The binder covers a mostly loop-built surface of the target, a MIP18 family-like domain-containing protein, where an acidic patch lies beside a stretch of nonpolar side chains and accessible backbone. The starting design is a 65-residue minibinder that meets this surface with two helices. All structures and binding effects described here are computed, not measured.

Target sequence: MRDDIKINDRALALQDQIIEKLEKVFDTDVELDVYNLGLIYEINLDETGLCKIVMTFTDTACDCAESLPIEIVAGLKQIEGIKDIKVEVTWSPAWKITRISRYGRIALGLPPR

Starting binder sequence: NEELKREIKDLEEDMREVFENILENIEEYKRGNEDAKKFIRRLARLFIRLARRYIFVVMEFIAQQ

Co-folded model of the target and the binder:
Amino acid sequence: MRDDIKINDRALALQDQIIEKLEKVFDTDVELDVYNLGLIYEINLDETGLCKIVMTFTDTACDCAESLPIEIVAGLKQIEGIKDIKVEVTWSPAWKITRISRYGRIALGLPPR
Amino acid sequence: NEELKREIKDLEEDMREVFENILENIEEYKRGNEDAKKFIRRLARLFIRLARRYIFVVMEFIAQQ
Repeated sequence: MRDDIKINDRALALQDQIIEKLEKVFDTDVELDVYNLGLIYEINLDETGLCKIVMTFTDTACDCAESLPIEIVAGLKQIEGIKDIKVEVTWSPAWKITRISRYGRIALGLPPR
Repeated sequence: NEELKREIKDLEEDMREVFENILENIEEYKRGNEDAKKFIRRLARLFIRLARRYIFVVMEFIAQQ
């Protein structure tokens, strides 16, 4: 799991499956998935199976802001142990380009970091 | 306020980095790297998103003066 995502131990135990599903949710304009683009700030899975996602967007006026949370919910719900998902959108802290992963930078044509 | 000023500065820095790499990928395309074409497209779309955010934050800053 990325060092810049706040994640609890219960969610961390499912990290491979969570990452796989998030990597299939694309910001289709930028052509990069939400995990590598660095839109995910927090992942918390509680003992009842409720998964809370805190995320942001690169642009506050993007119509895709309505679809990405829906796609995240649909993807994560397929994971055994996750019964429900709530997505919280925040603008604090503001997204920064430094949140793009090394893979994401290569995919976009930025220098790898 | 100070939070908006910081975000403006951060966006200016990010926009500069993206734009510089658009220019670099244009030079790569001229040198025959066909992959640069898709990178230019993706970076340009990212730049447009950052520019829209930048305008929004600048307008919020002005409104709070």

The binder's first helix runs along target residues Ala94 to Ile97 and Gly109 to Pro111. Its second helix presents arginines to the target's Asp27, Asp29, Glu31 and Asp59, and leucines to its Trp95, Leu108 and Leu110. Each variant carries mutations in the binder and is compared with the baseline, the best design so far.

Asp14Leu/Leu43Ile is predicted to be very harmful, and the variant has no reliable binding pose. In the baseline, Asp14 hydrogen-bonds to the backbone of target Ile97, while Leu43 rests against target Leu108 and Leu110. A leucine side chain cannot form that hydrogen bond, and isoleucine branches closer to the helix, so either could be responsible.

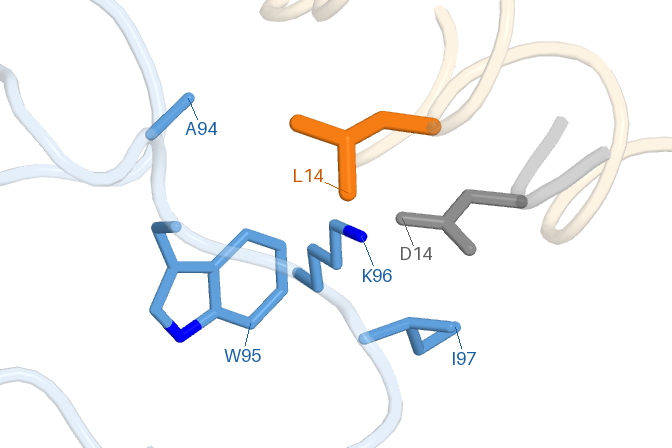
Asp14Leu near target Ala94 to Ile97, with the old side chain in gray, the new one in orange and target residues in blue. These views use one predicted model apiece and draw its polar contacts as dashes; the discussion ignores those that don't recur across predictions.

With Arg42Lys/Leu50Asp, predicted affinity decreases sharply and the placement of the binder becomes uncertain. Arg42 normally pairs with target Glu31 and hydrogen-bonds to the backbone of target Ala107. Lysine keeps the charge, whereas Asp50 puts a carboxylate where leucine lay against target Trp95, probably the more disruptive change.

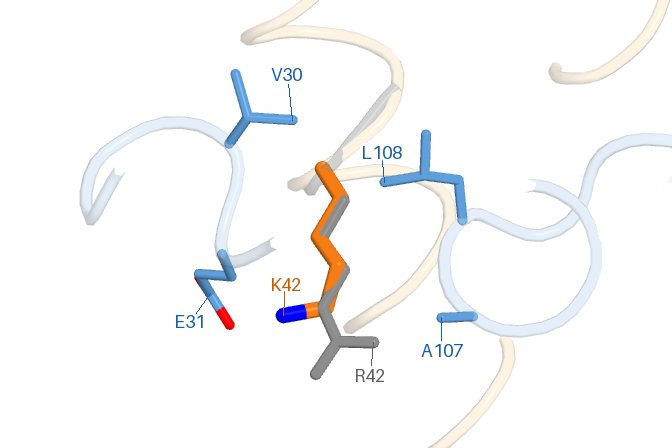
Arg42Lys, overlaid on the earlier design's pose, with target Val30, Glu31, Ala107 and Leu108.

Asn21Met/Arg45Tyr is predicted to weaken binding. Met21 retains asparagine's contacts with target Leu110 and Pro111, but Tyr45 gives up arginine's salt bridges to target Asp29 and Glu31 and its hydrogen bond to the Asp29 backbone. Farther away, the binder's Glu7, Asp10 and Asp14 lose contacts, suggesting that the first helix shifts.

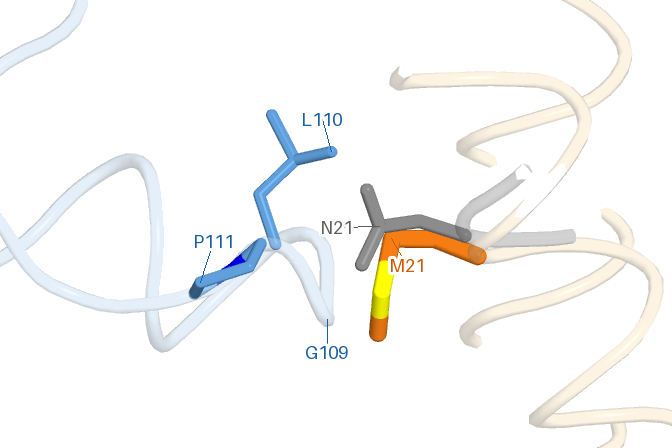
Asn21Met beside target Gly109, Leu110 and Pro111.

For Asn1Ser/Arg49Lys, the predicted effect is positive. Residue 1 has no stable target contact in either form. Lys49 keeps the salt bridges to target Asp27 and Asp29 but drops arginine's hydrogen bond to target Thr58, while binder Leu46 gains contact with target Val30. The slimmer cation may fit this acidic patch better, although it is not tested alone. This variant becomes the baseline.

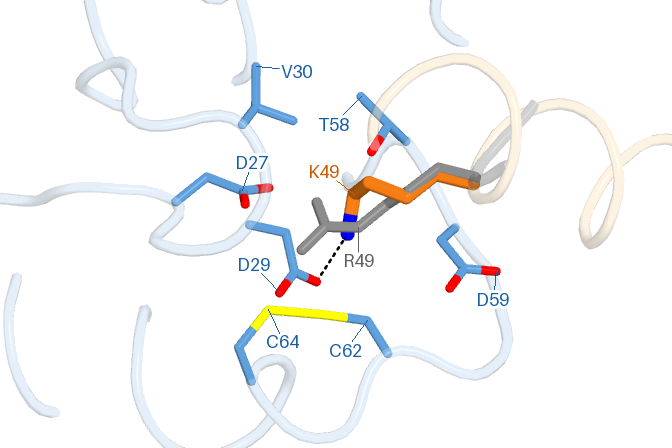
Arg49Lys among target Asp27, Asp29, Val30, Thr58, Asp59, Cys62 and Cys64.

Asp14Leu/Phe39His is predicted to weaken binding greatly, leaving no dependable model of the complex. It replaces the phenyl ring lying over target Ala107 to Gly109 and again removes the side chain that bonds to target Ile97. The recurrence casts suspicion on Leu14.

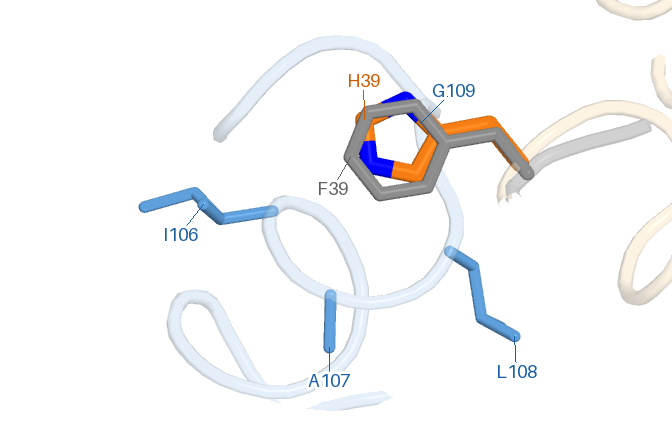
Phe39His beside target Ile106 to Gly109.

Arg41Lys/Arg45Gln is predicted to be harmless, with no clear gain. Lys41 preserves the salt bridge to target Glu31, while Gln45 loses its own bridge to that residue but still touches target Asp29. Position 45 therefore seems not to need a charge. The baseline is retained.

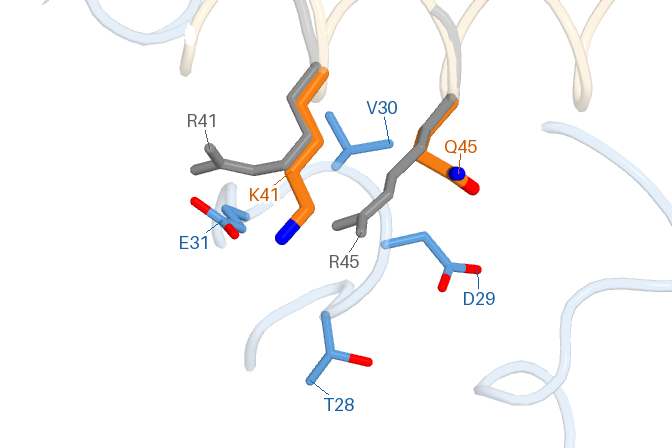
Arg41Lys and Arg45Gln facing target Thr28 to Glu31.

Asn21Lys/Arg41Glu has a strongly negative predicted effect, and no pose can be assigned with confidence. Glu41 replaces a salt-bridge partner of target Glu31 with a like charge, which plausibly repels it. Lys21 may add to the cost by bringing a charge next to the nonpolar target Leu110.

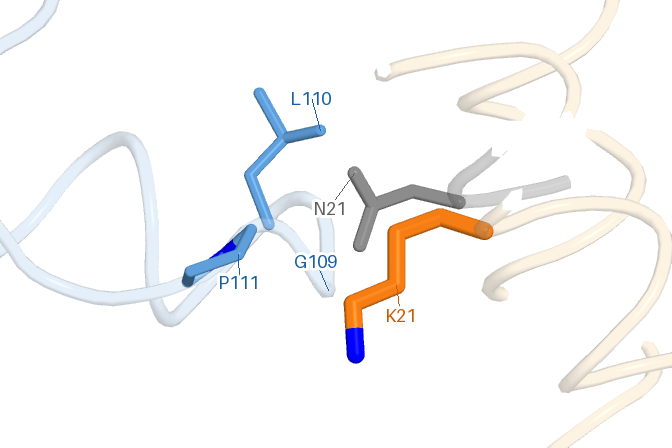
Asn21Lys beside target Gly109, Leu110 and Pro111.

With Phe39His/Arg45Ala, predicted affinity increases. His39 stays against target Leu108 and Gly109 but no longer reaches Ala107. Ala45 forgoes the salt bridge to target Glu31 and sits against target Asp29 and Val30, and binder Lys49 gains contact with Asp29. A small, helix-favoring residue may let the helix settle against this loop, though the credit cannot be divided between the mutations. The tolerance of His39 also points to Leu14 as the problem in their earlier pairing. Both mutations join Ser1 and Lys49 in the baseline.

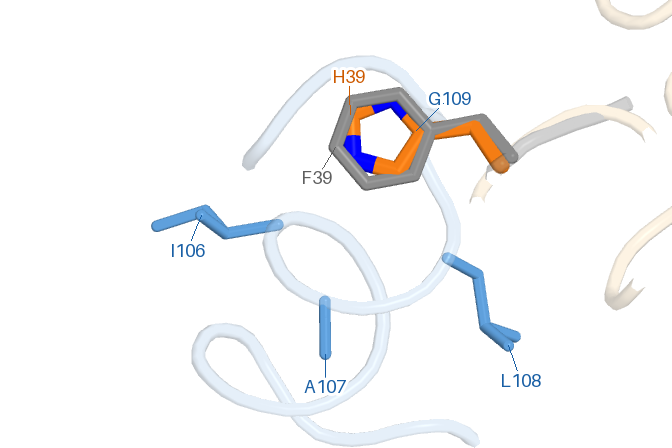
Phe39His with target Ile106, Ala107, Leu108 and Gly109.

Asn21Ala/Arg42Lys leaves predicted affinity essentially unchanged and is not adopted. Ala21 still touches target Leu110. Lys42 lacks arginine's links to the target's Glu31 carboxylate and Ala107 backbone, while binder Arg53 gains a hydrogen bond to the backbone of target Trp95, perhaps in compensation. Since Lys42 is tolerated here, Asp50 is the likelier cause of the earlier Arg42Lys/Leu50Asp result.

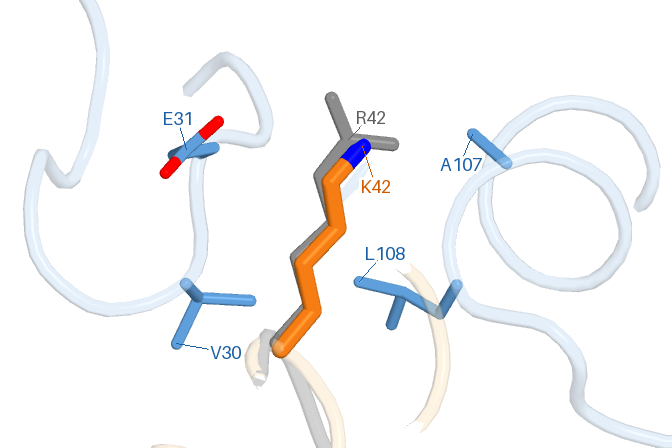
Arg42Lys with target Val30, Glu31, Ala107 and Leu108.

Asp14Asn/Lys38Glu is predicted to be harmful. Asn14 keeps the hydrogen bond to target Ile97 and adds another to the backbone of target Trp95. Lys38 has no lasting target contact, but Glu38 brings a negative charge close to target Glu31, and binder Arg42 loses its packing there. Repulsion may contribute, as may the loss of charge at position 14.

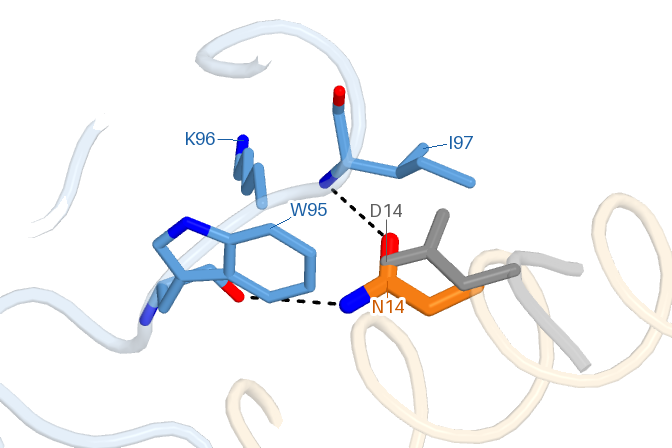
Asp14Asn beside target Trp95, Lys96 and Ile97.

Predicted affinity also decreases with Asp14Asn/Ile26Val. Asn14 makes the same backbone bonds, and residue 26 stays off the interface, so the contacts do not explain the decline. The shared mutation suggests that aspartate's charge matters, perhaps because target Lys96 is nearby, although Val26 could affect the binder's own packing.

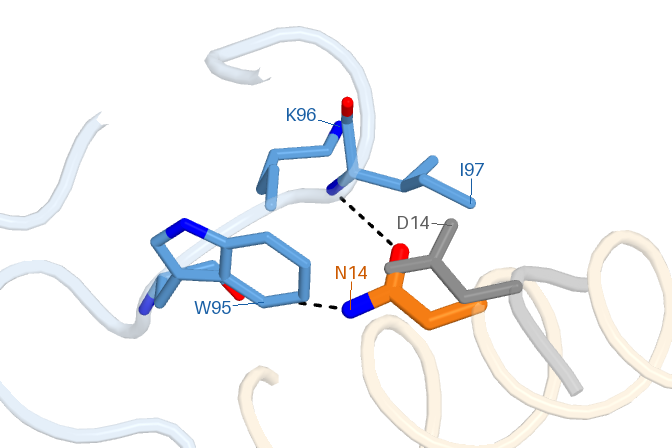
Asp14Asn with the target segment Trp95 to Ile97.

The predicted effect of Glu2Lys/Asn21Ala is neutral, and the baseline stands. Residue 2 makes no steady contact, and Ala21 again takes asparagine's place against target Leu110. Binder Arg42 trades its salt bridge to target Glu31 for a hydrogen bond to the backbone of target Val30, further suggesting that this bridge is replaceable.

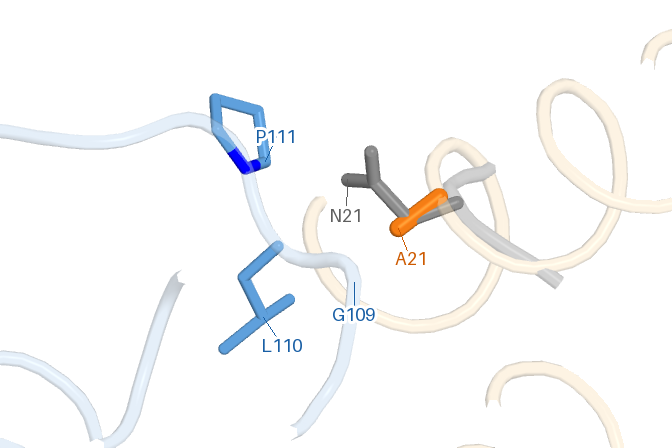
Asn21Ala beside target Gly109, Leu110 and Pro111.

His39Trp/Lys49Tyr is predicted to weaken binding substantially. Trp39 touches the same target residues as histidine, but Tyr49 loses the salt bridges to target Asp27 and Asp29 and lies against target Thr58 and Asp59. The binder's Glu7, Asp10 and Leu50 also lose their contacts around target Trp95. The missing charge is a likely cause, possibly compounded by the bulkier rings.

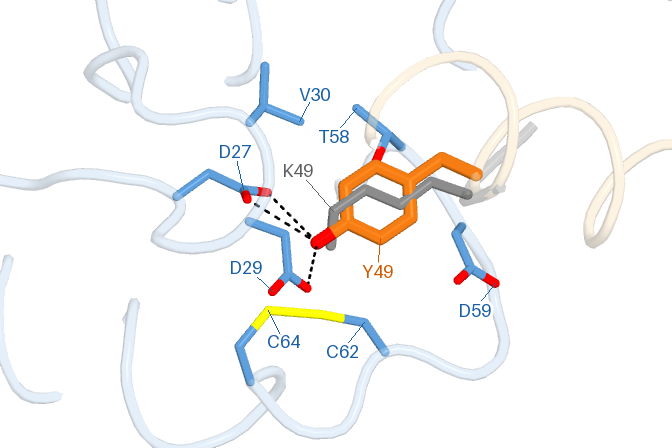
Lys49Tyr among target Asp27, Asp29, Val30, Thr58, Asp59, Cys62 and Cys64.

For Leu43Met/Lys49Asn, the predicted effect is negative. Met43 keeps leucine's contacts and adds target Gly109. Asn49 hydrogen-bonds to target Thr58 but, like tyrosine, cannot form salt bridges with target Asp27 and Asp29. Together these variants suggest that a neutral polar group is a poor substitute for a cation here.

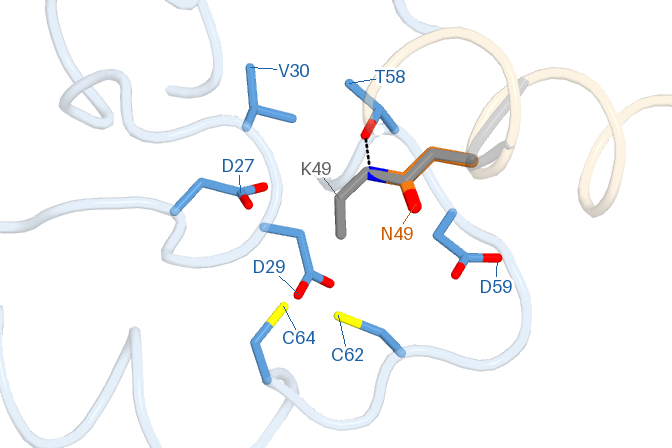
Lys49Asn among target Asp27, Asp29, Val30, Thr58, Asp59, Cys62 and Cys64.

Asn21Val/Arg41His lowers predicted affinity. Val21 remains against target Leu110, but binder Asn25 loses its hydrogen bond to the backbone of target Gly109. The shorter, mostly neutral His41 only grazes target Glu31. This fits a need for a long cation at position 41, although valine's poor helix propensity may also count.

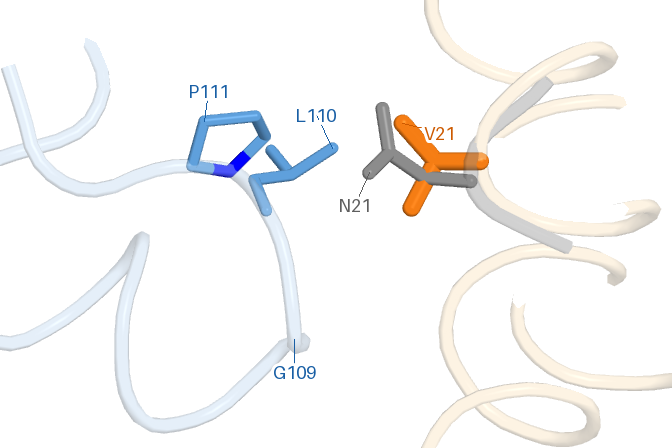
Asn21Val beside target Gly109, Leu110 and Pro111.

Leu43Phe/Arg52Met is predicted to be very harmful, and the binder finds no well-defined pose. Phenylalanine may crowd the space that leucine fills against target Leu108 and Leu110, while methionine removes the salt bridge from Arg52 to target Asp59. Their separate costs are unknown.

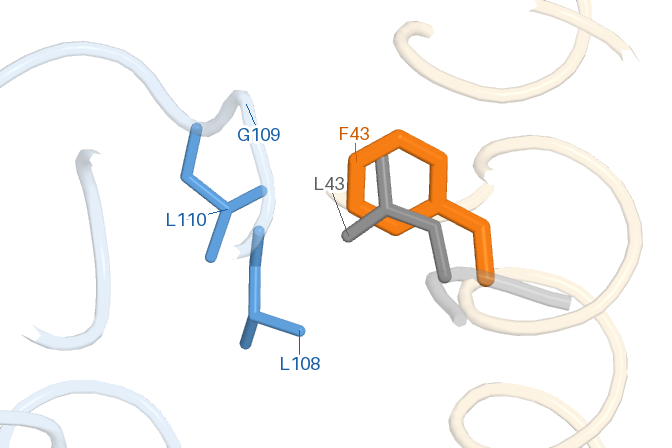
Leu43Phe beside target Leu108, Gly109 and Leu110.

The best design overall carries Asn1Ser/Phe39His/Arg45Ala/Arg49Lys. It is predicted to bind far better than the starting design, and its interface is modelled with confidence.

Final binder sequence: SEELKREIKDLEEDMREVFENILENIEEYKRGNEDAKKHIRRLAALFIKLARRYIFVVMEFIAQQ

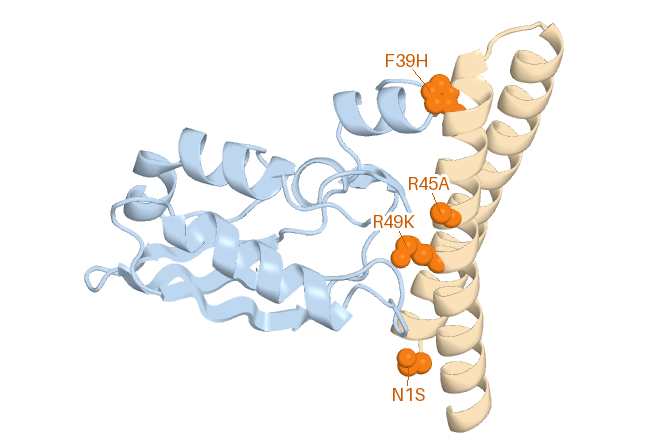
The final complex, with the target in pale blue, the binder in pale orange and side chains that differ from the start as orange spheres.

Against this target, the predictions favor long, positively charged side chains at particular sites along the acidic patch: lysine at binder position 49 for target Asp27 and Asp29, and arginine or lysine at 41 for target Glu31. The best design also keeps Arg52 against target Asp59 and Arg42 against Glu31, though lysine is tolerated at 42. Position 45 needs no charge, and alanine suits it in combination with His39. On the neighboring surface, the predictions favor aspartate at 14 for the backbone of target Ile97, leucine at 43 for target Leu108 and Leu110, and leucine at 50 for target Trp95. Position 21 accepts asparagine or alanine.

The changes to avoid are acidic residues near target Glu31 or in place of Leu50, neutral residues at 41 or 49, and leucine or asparagine at 14. Replacing Leu43 or Arg52, or placing large rings at 39 or 45, also accompanies weaker predicted binding when the residue introduced is among those tried here, phenylalanine at 39 being the tolerated starting ring. Because every variant changes two residues, these preferences are inferences, best supported where a pattern recurs, as at positions 14, 41 and 49.